Mutating a minibinder against a class F sortase

The target is a class F sortase from a Dehalococcoidia bacterium. Its site combines a short hydrophobic helix and neighboring strands with loops rich in polar and charged residues.

Target sequence: MSMRIPSLGVEAPIEPIGLVEGRNQLDVPEWNNIGWYHIYDKPGFGTSSLYSAHKDYWPNKKGPFYALTELQAGDQIVVVMDDGREYVYEVFFQRRYTREDIPMYDLIWPHKARNAELLRPDGEEWITLYTCGGDFVERTEGGPGYYLHRDVVIGRLVEKIPPPAVGTLEGGQR

Starting binder, 64 residues: MDYDEIPFEELLEYARRDEPEAIAFLISKEQGFSPEEIAAMTEREARILAAFLVAEYDALRNSR

A model of the two together, with the target as the first chain:
Amino acid sequence: MSMRIPSLGVEAPIEPIGLVEGRNQLDVPEWNNIGWYHIYDKPGFGTSSLYSAHKDYWPNKKGPFYALTELQAGDQIVVVMDDGREYVYEVFFQRRYTREDIPMYDLIWPHKARNAELLRPDGEEWITLYTCGGDFVERTEGGPGYYLHRDVVIGRLVEKIPPPAVGTLEGGQR
Amino acid sequence: MDYDEIPFEELLEYARRDEPEAIAFLISKEQGFSPEEIAAMTEREARILAAFLVAEYDALRNSR
């Protein structure tokens, strides 16, 4: 399972993210992977999916969502499944929030969002990406700092591409 | 426990330990939910939301 974002040149593995063992705390994806928060029983079936990844990683590595804020309306986000199925989403929303103001409830459950612009209409499927951004606070004596903001991008599913047929005429030719 | 009077990091630790009142307070503080709105959430939803709020704080102060 991987994600491609053609306009940003992103191609990165997707890993499922669960709770840290023994705590009510979400785990964090590997620095070069995109984390998928598996909240629903079946991904990609007419609801929504939430992904995060690092913007950067101390001291100077770029994460998969380094340039997330450069996405514009109409840009594509593509989720590629292990069997070759592709889900193509088109960006329609971008917003920077402070950490305190980020509407996590609405981002997790867009079908019942409290904010009208985050409320997903019936019959649509969304993908939500978010990462750190904005003002940066340095830590004393080096080491990693932190960002005061979150950048959010939402896309709407516009195309489902079926897996390549196995054992078709194509499988026998070429 | 008066969660207004403890350090925020301590509140997060209570939420990490799945303390129901700490979870409710964190959600109210960070997402502006009223007591009635929190009462309308399932226990599962409140836990999930709290886990995301804790992770948001940790992911941005966290380095490896």

All structures here are computed rather than measured, as is each verdict on whether binding rises, falls or holds. Mutations are always in the binder, and each step starts from the running best.

1. Binder loop residue D18 grazes target N24. After the D18G mutation, does binding go down? Prediction: No, it goes up, and D18G is kept. Glycine also only grazes target N24, but binder A51 now packs against target Q25 and forms a backbone hydrogen bond with target L26. A more flexible loop may let the helices settle differently.

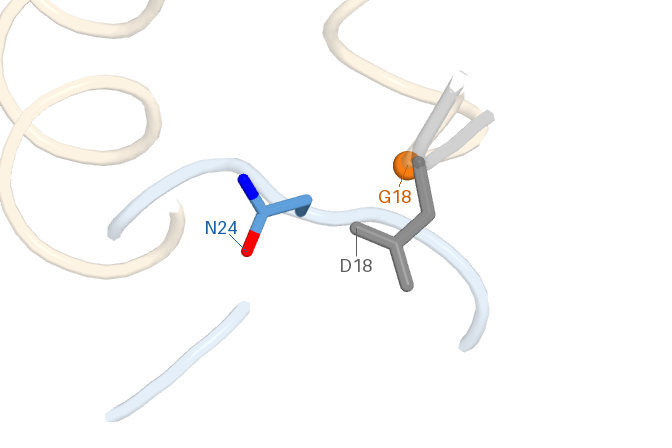
D18G beside target N24, with the old side chain gray, the new one orange and target residues blue. Dashes in these pictures mark polar contacts in a single prediction; the text goes by what most predictions agree on, which may be fewer bonds.

2. Binder L49, in helix 4, rests against target M104, Y105 and W109. Where does the L49E variant land relative to the running best? Prediction: Far below it, so leucine stays. No reliable bound arrangement emerges, probably because burying a carboxylate in this hydrophobic patch is costly.

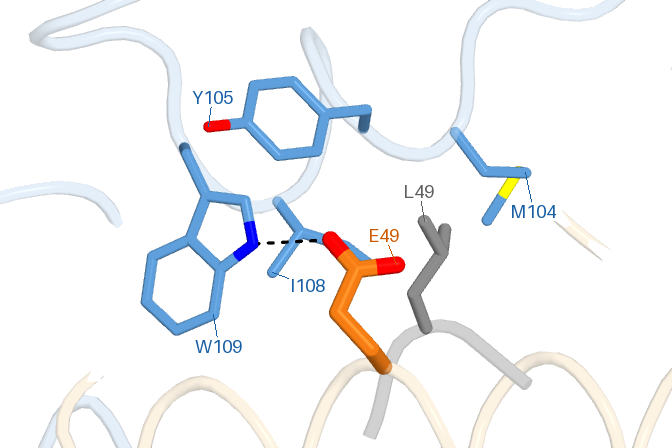
L49E with target M104, Y105, I108 and W109.

3. Binder E30, in helix 2, brushes target E100, while binder loop residue L60 has no steady partner. Weaker or stronger: the binder with E30K+L60E? Prediction: Stronger, and both mutations carry forward. Binder K30 forms a salt bridge with target E100, which also gains a hydrogen bond from binder Y57. The new glutamate finds no steady partner. Replacing repulsion with attraction at position 30 is a plausible cause, though neither mutation is tested alone.

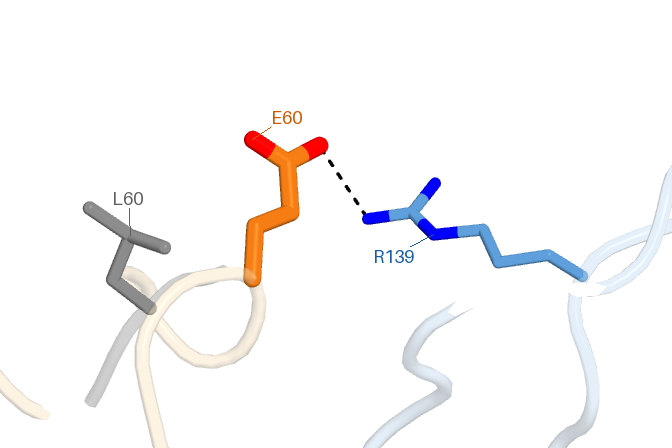
L60E near target R139.

4. Binder D2, in the opening loop, makes no lasting target contact. How would you describe the impact of D2N on binding? Prediction: Negligible, most likely, and aspartate stays. Asparagine is equally uninvolved.

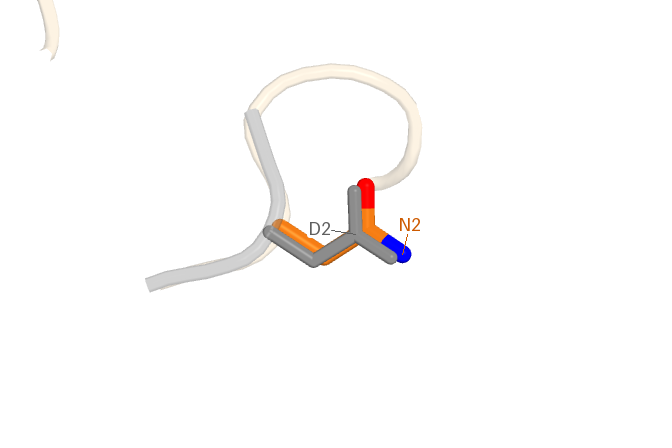
D2N, with no target residue close enough to draw.

5. Binder A15, in helix 1, skims target N24, to which binder R47, in helix 4, hydrogen-bonds through its backbone. True or false: A15L+R47M weakens binding. Prediction: True, by a large margin, and both are discarded. Those contacts persist, but binder E13 loses its salt bridge with target R23. That loss may matter, though either mutation could be responsible.

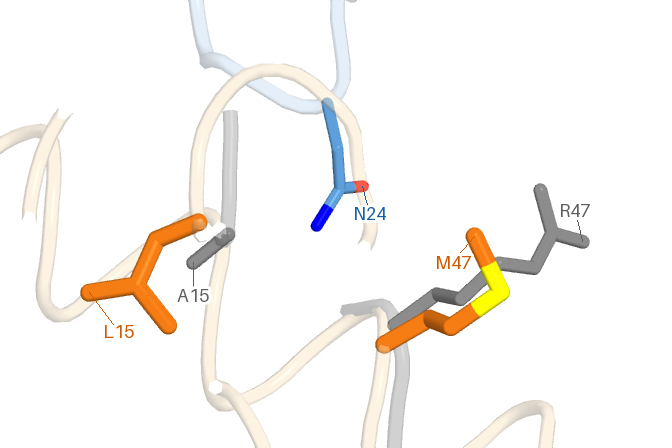
A15L+R47M around target N24.

6. Binder A15 still skims target N24, and binder loop residue F33 lies against target Y105 and R114. After A15N+F33L, does binding fall? Prediction: No, it rises, and both are adopted. Each new residue keeps its predecessor's contacts, while binder M41, R47 and I48 gain packing against target W109, N24 and I108, respectively. The pair may allow a closer fit, but the credit cannot be divided.

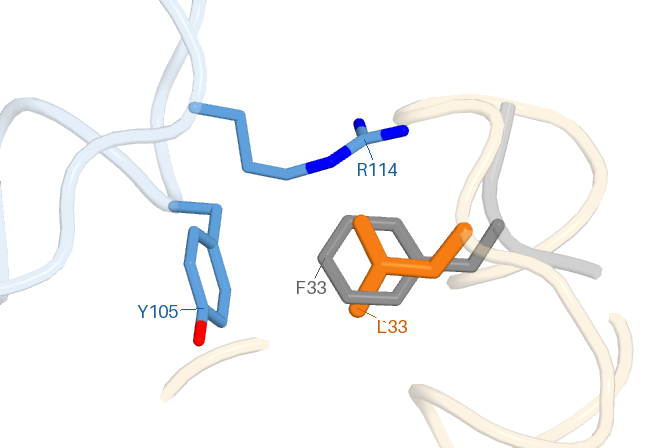
F33L with target Y105 and R114.

7. Binder L33 touches target Y105 and R114. Binder E56, in helix 4, meets target M104, hydrogen-bonds to target Y130 and forms a salt bridge with target R150. Where does L33Y+E56Q land relative to the running best? Prediction: On par, so neither is kept. Tyrosine hydrogen-bonds to the backbone of target M104 and Y105 but leaves R114, while glutamine trades the salt bridge for a hydrogen bond. The bridge to target E100 also disappears, so gains and losses may cancel.

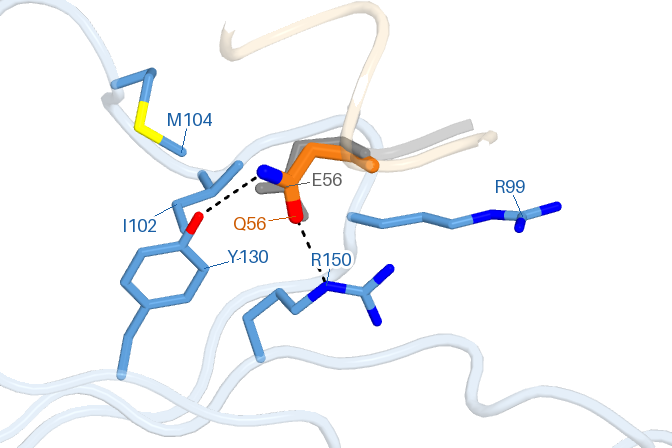
E56Q among target R99, I102, M104, Y130 and R150.

8. Binder F25, in helix 2, has no stable contact with the target. Weaker or stronger: the binder with F25H? Prediction: Neither, and phenylalanine remains. Histidine finds no partner either, and binder I48 slips off target I108 at no evident cost.

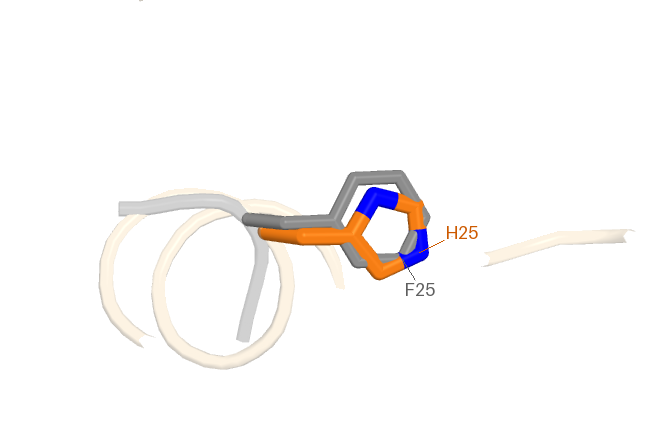
F25H, with no target residue within drawing range.

9. Binder N15 lightly touches target N24. How would you describe the impact of N15D? Prediction: Strongly negative, most likely, so asparagine stays. Aspartate gains a salt bridge with target R23 and hydrogen bonds with target N24. However, binder E13 loses its own bridge to that arginine, and binder R16 loses its packing there and its backbone bond to target N24. The new contacts seem to displace a better arrangement.

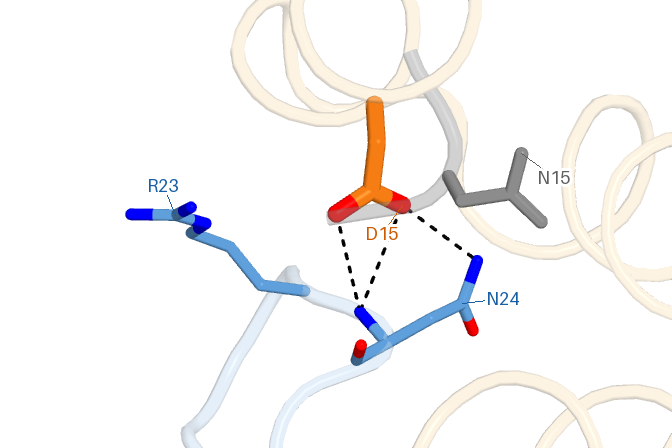
N15D with target R23 and N24.

10. Binder loop residue R61 hydrogen-bonds through its backbone to target H54 and sits near the like charge of target R150. True or false: R61Q weakens binding. Prediction: False; binding barely shifts, and arginine is retained. Glutamine only brushes target D27, V28 and C132. Relief from repulsion may offset the lost bond.

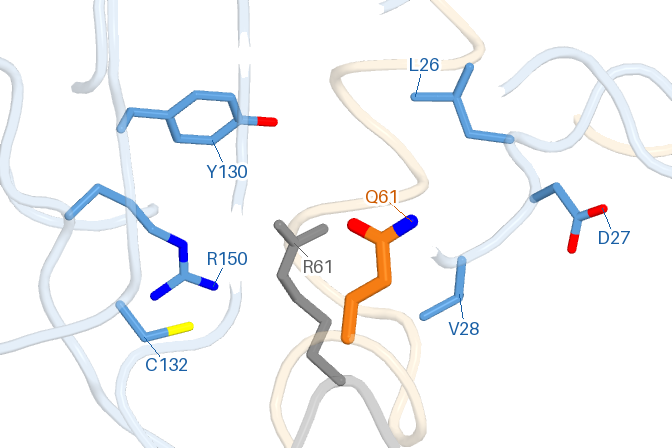
R61Q among target L26, D27, V28, Y130, C132 and R150.

11. Binder E13 forms a salt bridge with target R23, and binder N15 grazes target N24. After E13D+N15R, does binding go down? Prediction: Yes, sharply, and the pair is dropped. The new arginine bonds to the backbone of target N24, but the salt bridges to target R23 and E100 vanish. Aspartate may be too short to reach, or arginine may disturb the fit.

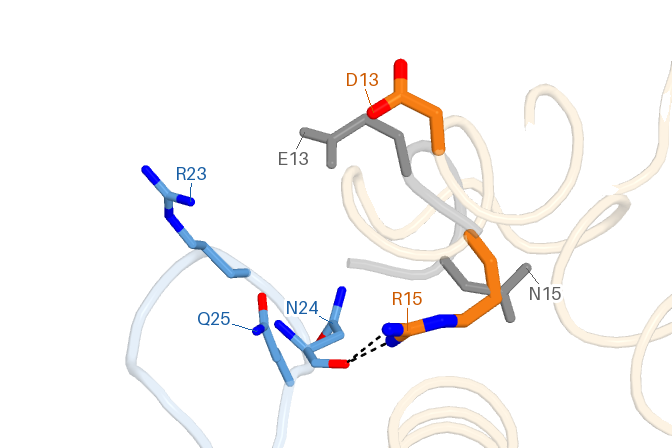
E13D+N15R beside target R23, N24 and Q25.

12. Binder R16, in helix 1, leans on target Q25 and the like-charged R23, and shares a backbone hydrogen bond with target N24. Where does R16F land relative to the running best? Prediction: Below it, so arginine stays. Phenylalanine preserves the packing and backbone bond without the repulsion. Binder I48 leaves target I108, but that is harmless in step 8, so the contacts do not explain the decline.

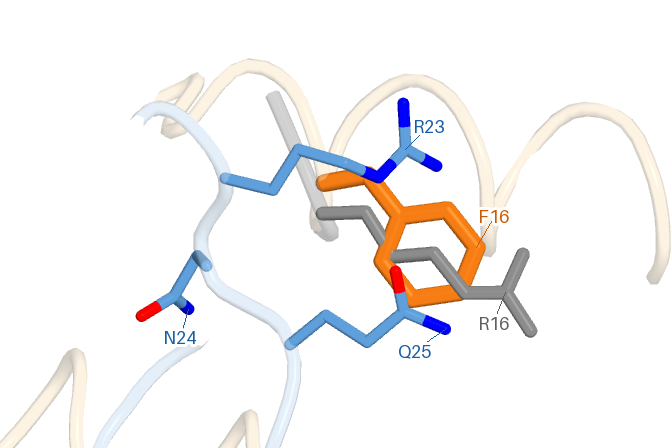
R16F with target R23, N24 and Q25.

13. In helix 4, binder F52 nestles among target L26, Y37, L50, M104 and I108, while binder Y57 lies against target R99 and hydrogen-bonds to target E100. Weaker or stronger: the binder with F52L+Y57R? Prediction: Much weaker, and neither is kept. Leucine no longer reaches target L50, and arginine pairs with target E100 but approaches the positive R99. An underfilled pocket, repulsion or both could be responsible.

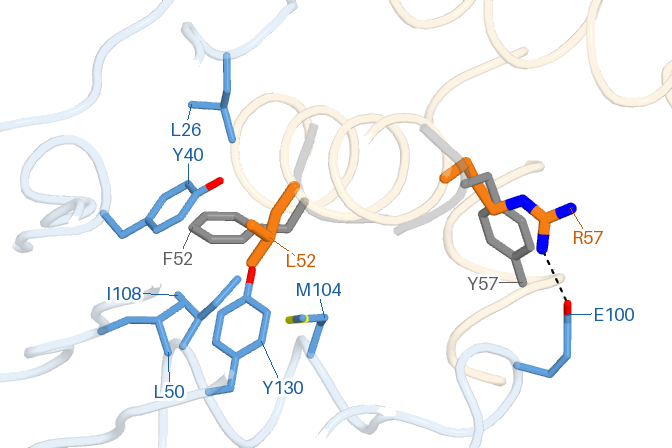
F52L+Y57R with target L26, Y40, L50, E100, M104, I108 and Y130.

14. In the binder's tail, A59 skims target R139 and G145, and S63 rests on target P144. How would you describe the impact of A59T+S63G? Prediction: Positive, most likely, and both carry forward. Threonine hydrogen-bonds to target R139 and packs against target Y146. Glycine leaves the proline, and binder N62 settles against target Y57 and W58. An added anchor and a freer backbone may together reposition the tail.

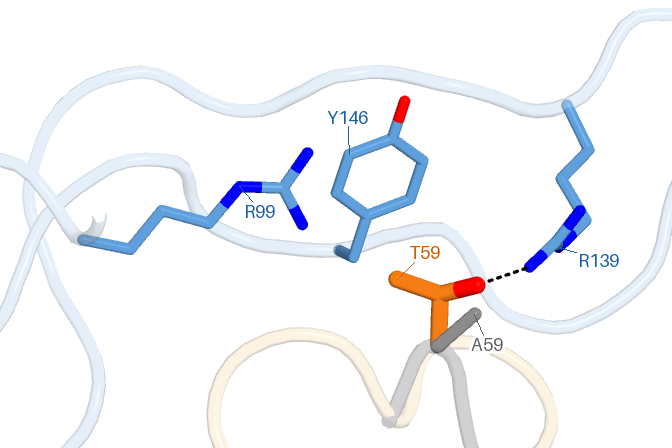
A59T with target R99, R139 and Y146.

15. Binder L33 contacts target Y105 and R114, while binder G63 brushes target H54, D56 and Y57. True or false: L33F+G63S, restoring both starting residues, weakens binding. Prediction: True, so the running best stands. Phenylalanine keeps leucine's partners, and serine returns to target P144. Binder M41 leaves target W109 and binder N62 leaves target Y57, suggesting that gains from steps 6 and 14 are partly undone.

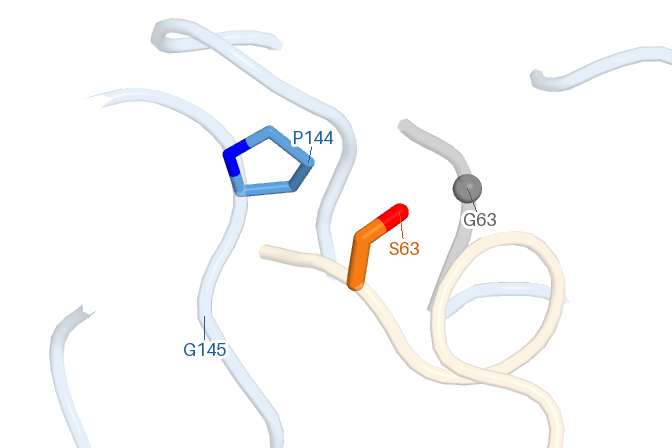
G63S near target P144 and G145, with the old binder laid onto the new pose.

16. Binder L33 sits against target Y105 and R114, and binder E60, in the tail, grazes target R139 and P144. After L33M+E60A, does binding drop? Prediction: No, it stays level, and neither is adopted. Methionine packs much as leucine does, and alanine has no steady partner. Binder T59 loses its hydrogen bonds to target R139, which suggests they are dispensable.

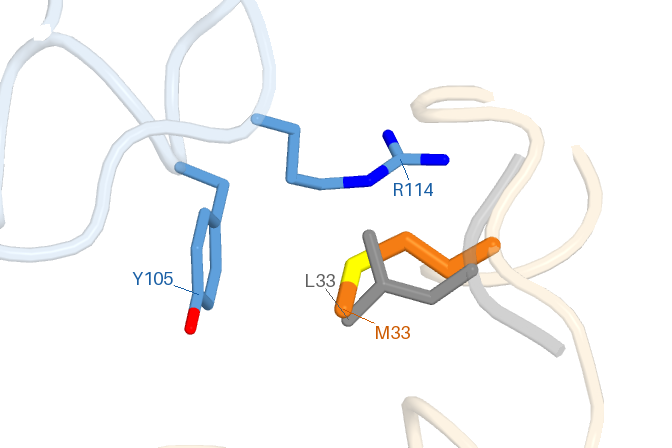
L33M with target Y105 and R114.

The overall best is the design from step 14, carrying A15N+D18G+E30K+F33L+A59T+L60E+S63G. It is predicted to bind far better than the start, with a confidently modelled interface.

Final sequence: MDYDEIPFEELLEYNRRGEPEAIAFLISKKQGLSPEEIAAMTEREARILAAFLVAEYDTERNGR

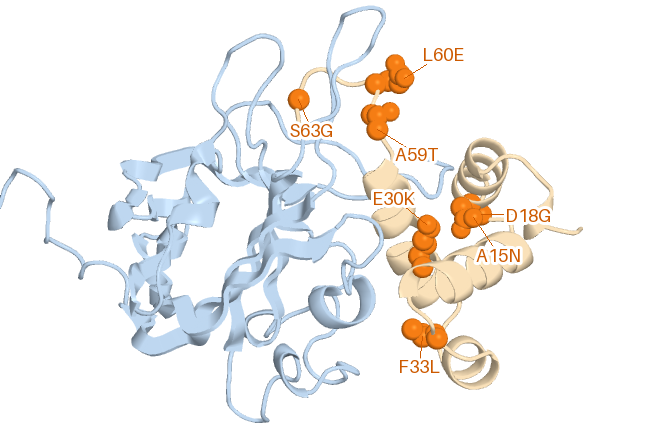
The final complex, with the target pale blue, the binder pale orange and side chains that differ from the start as orange spheres.

The predictions favor a hydrophobic center on binder helix 4: I48 and L49 against the target helix bearing M104, Y105 and I108, and a large aromatic at 52 reaching target L50. Around it, they favor glutamate at binder 13 for target R23, arginine at 16, and lysine at 30 with tyrosine at 57 facing target E100. Leucine suits binder 33, though methionine and tyrosine are tolerated in the pairs tried. Glycine is favored at binder 18, as is threonine at 59 together with glycine at 63.

The predictions disfavor a negative charge at binder 49, phenylalanine at 16 and the F52L+Y57R pair. They also warn against changes around binder 15 that break the salt bridge from binder E13 to target R23, even when those changes add contacts of their own.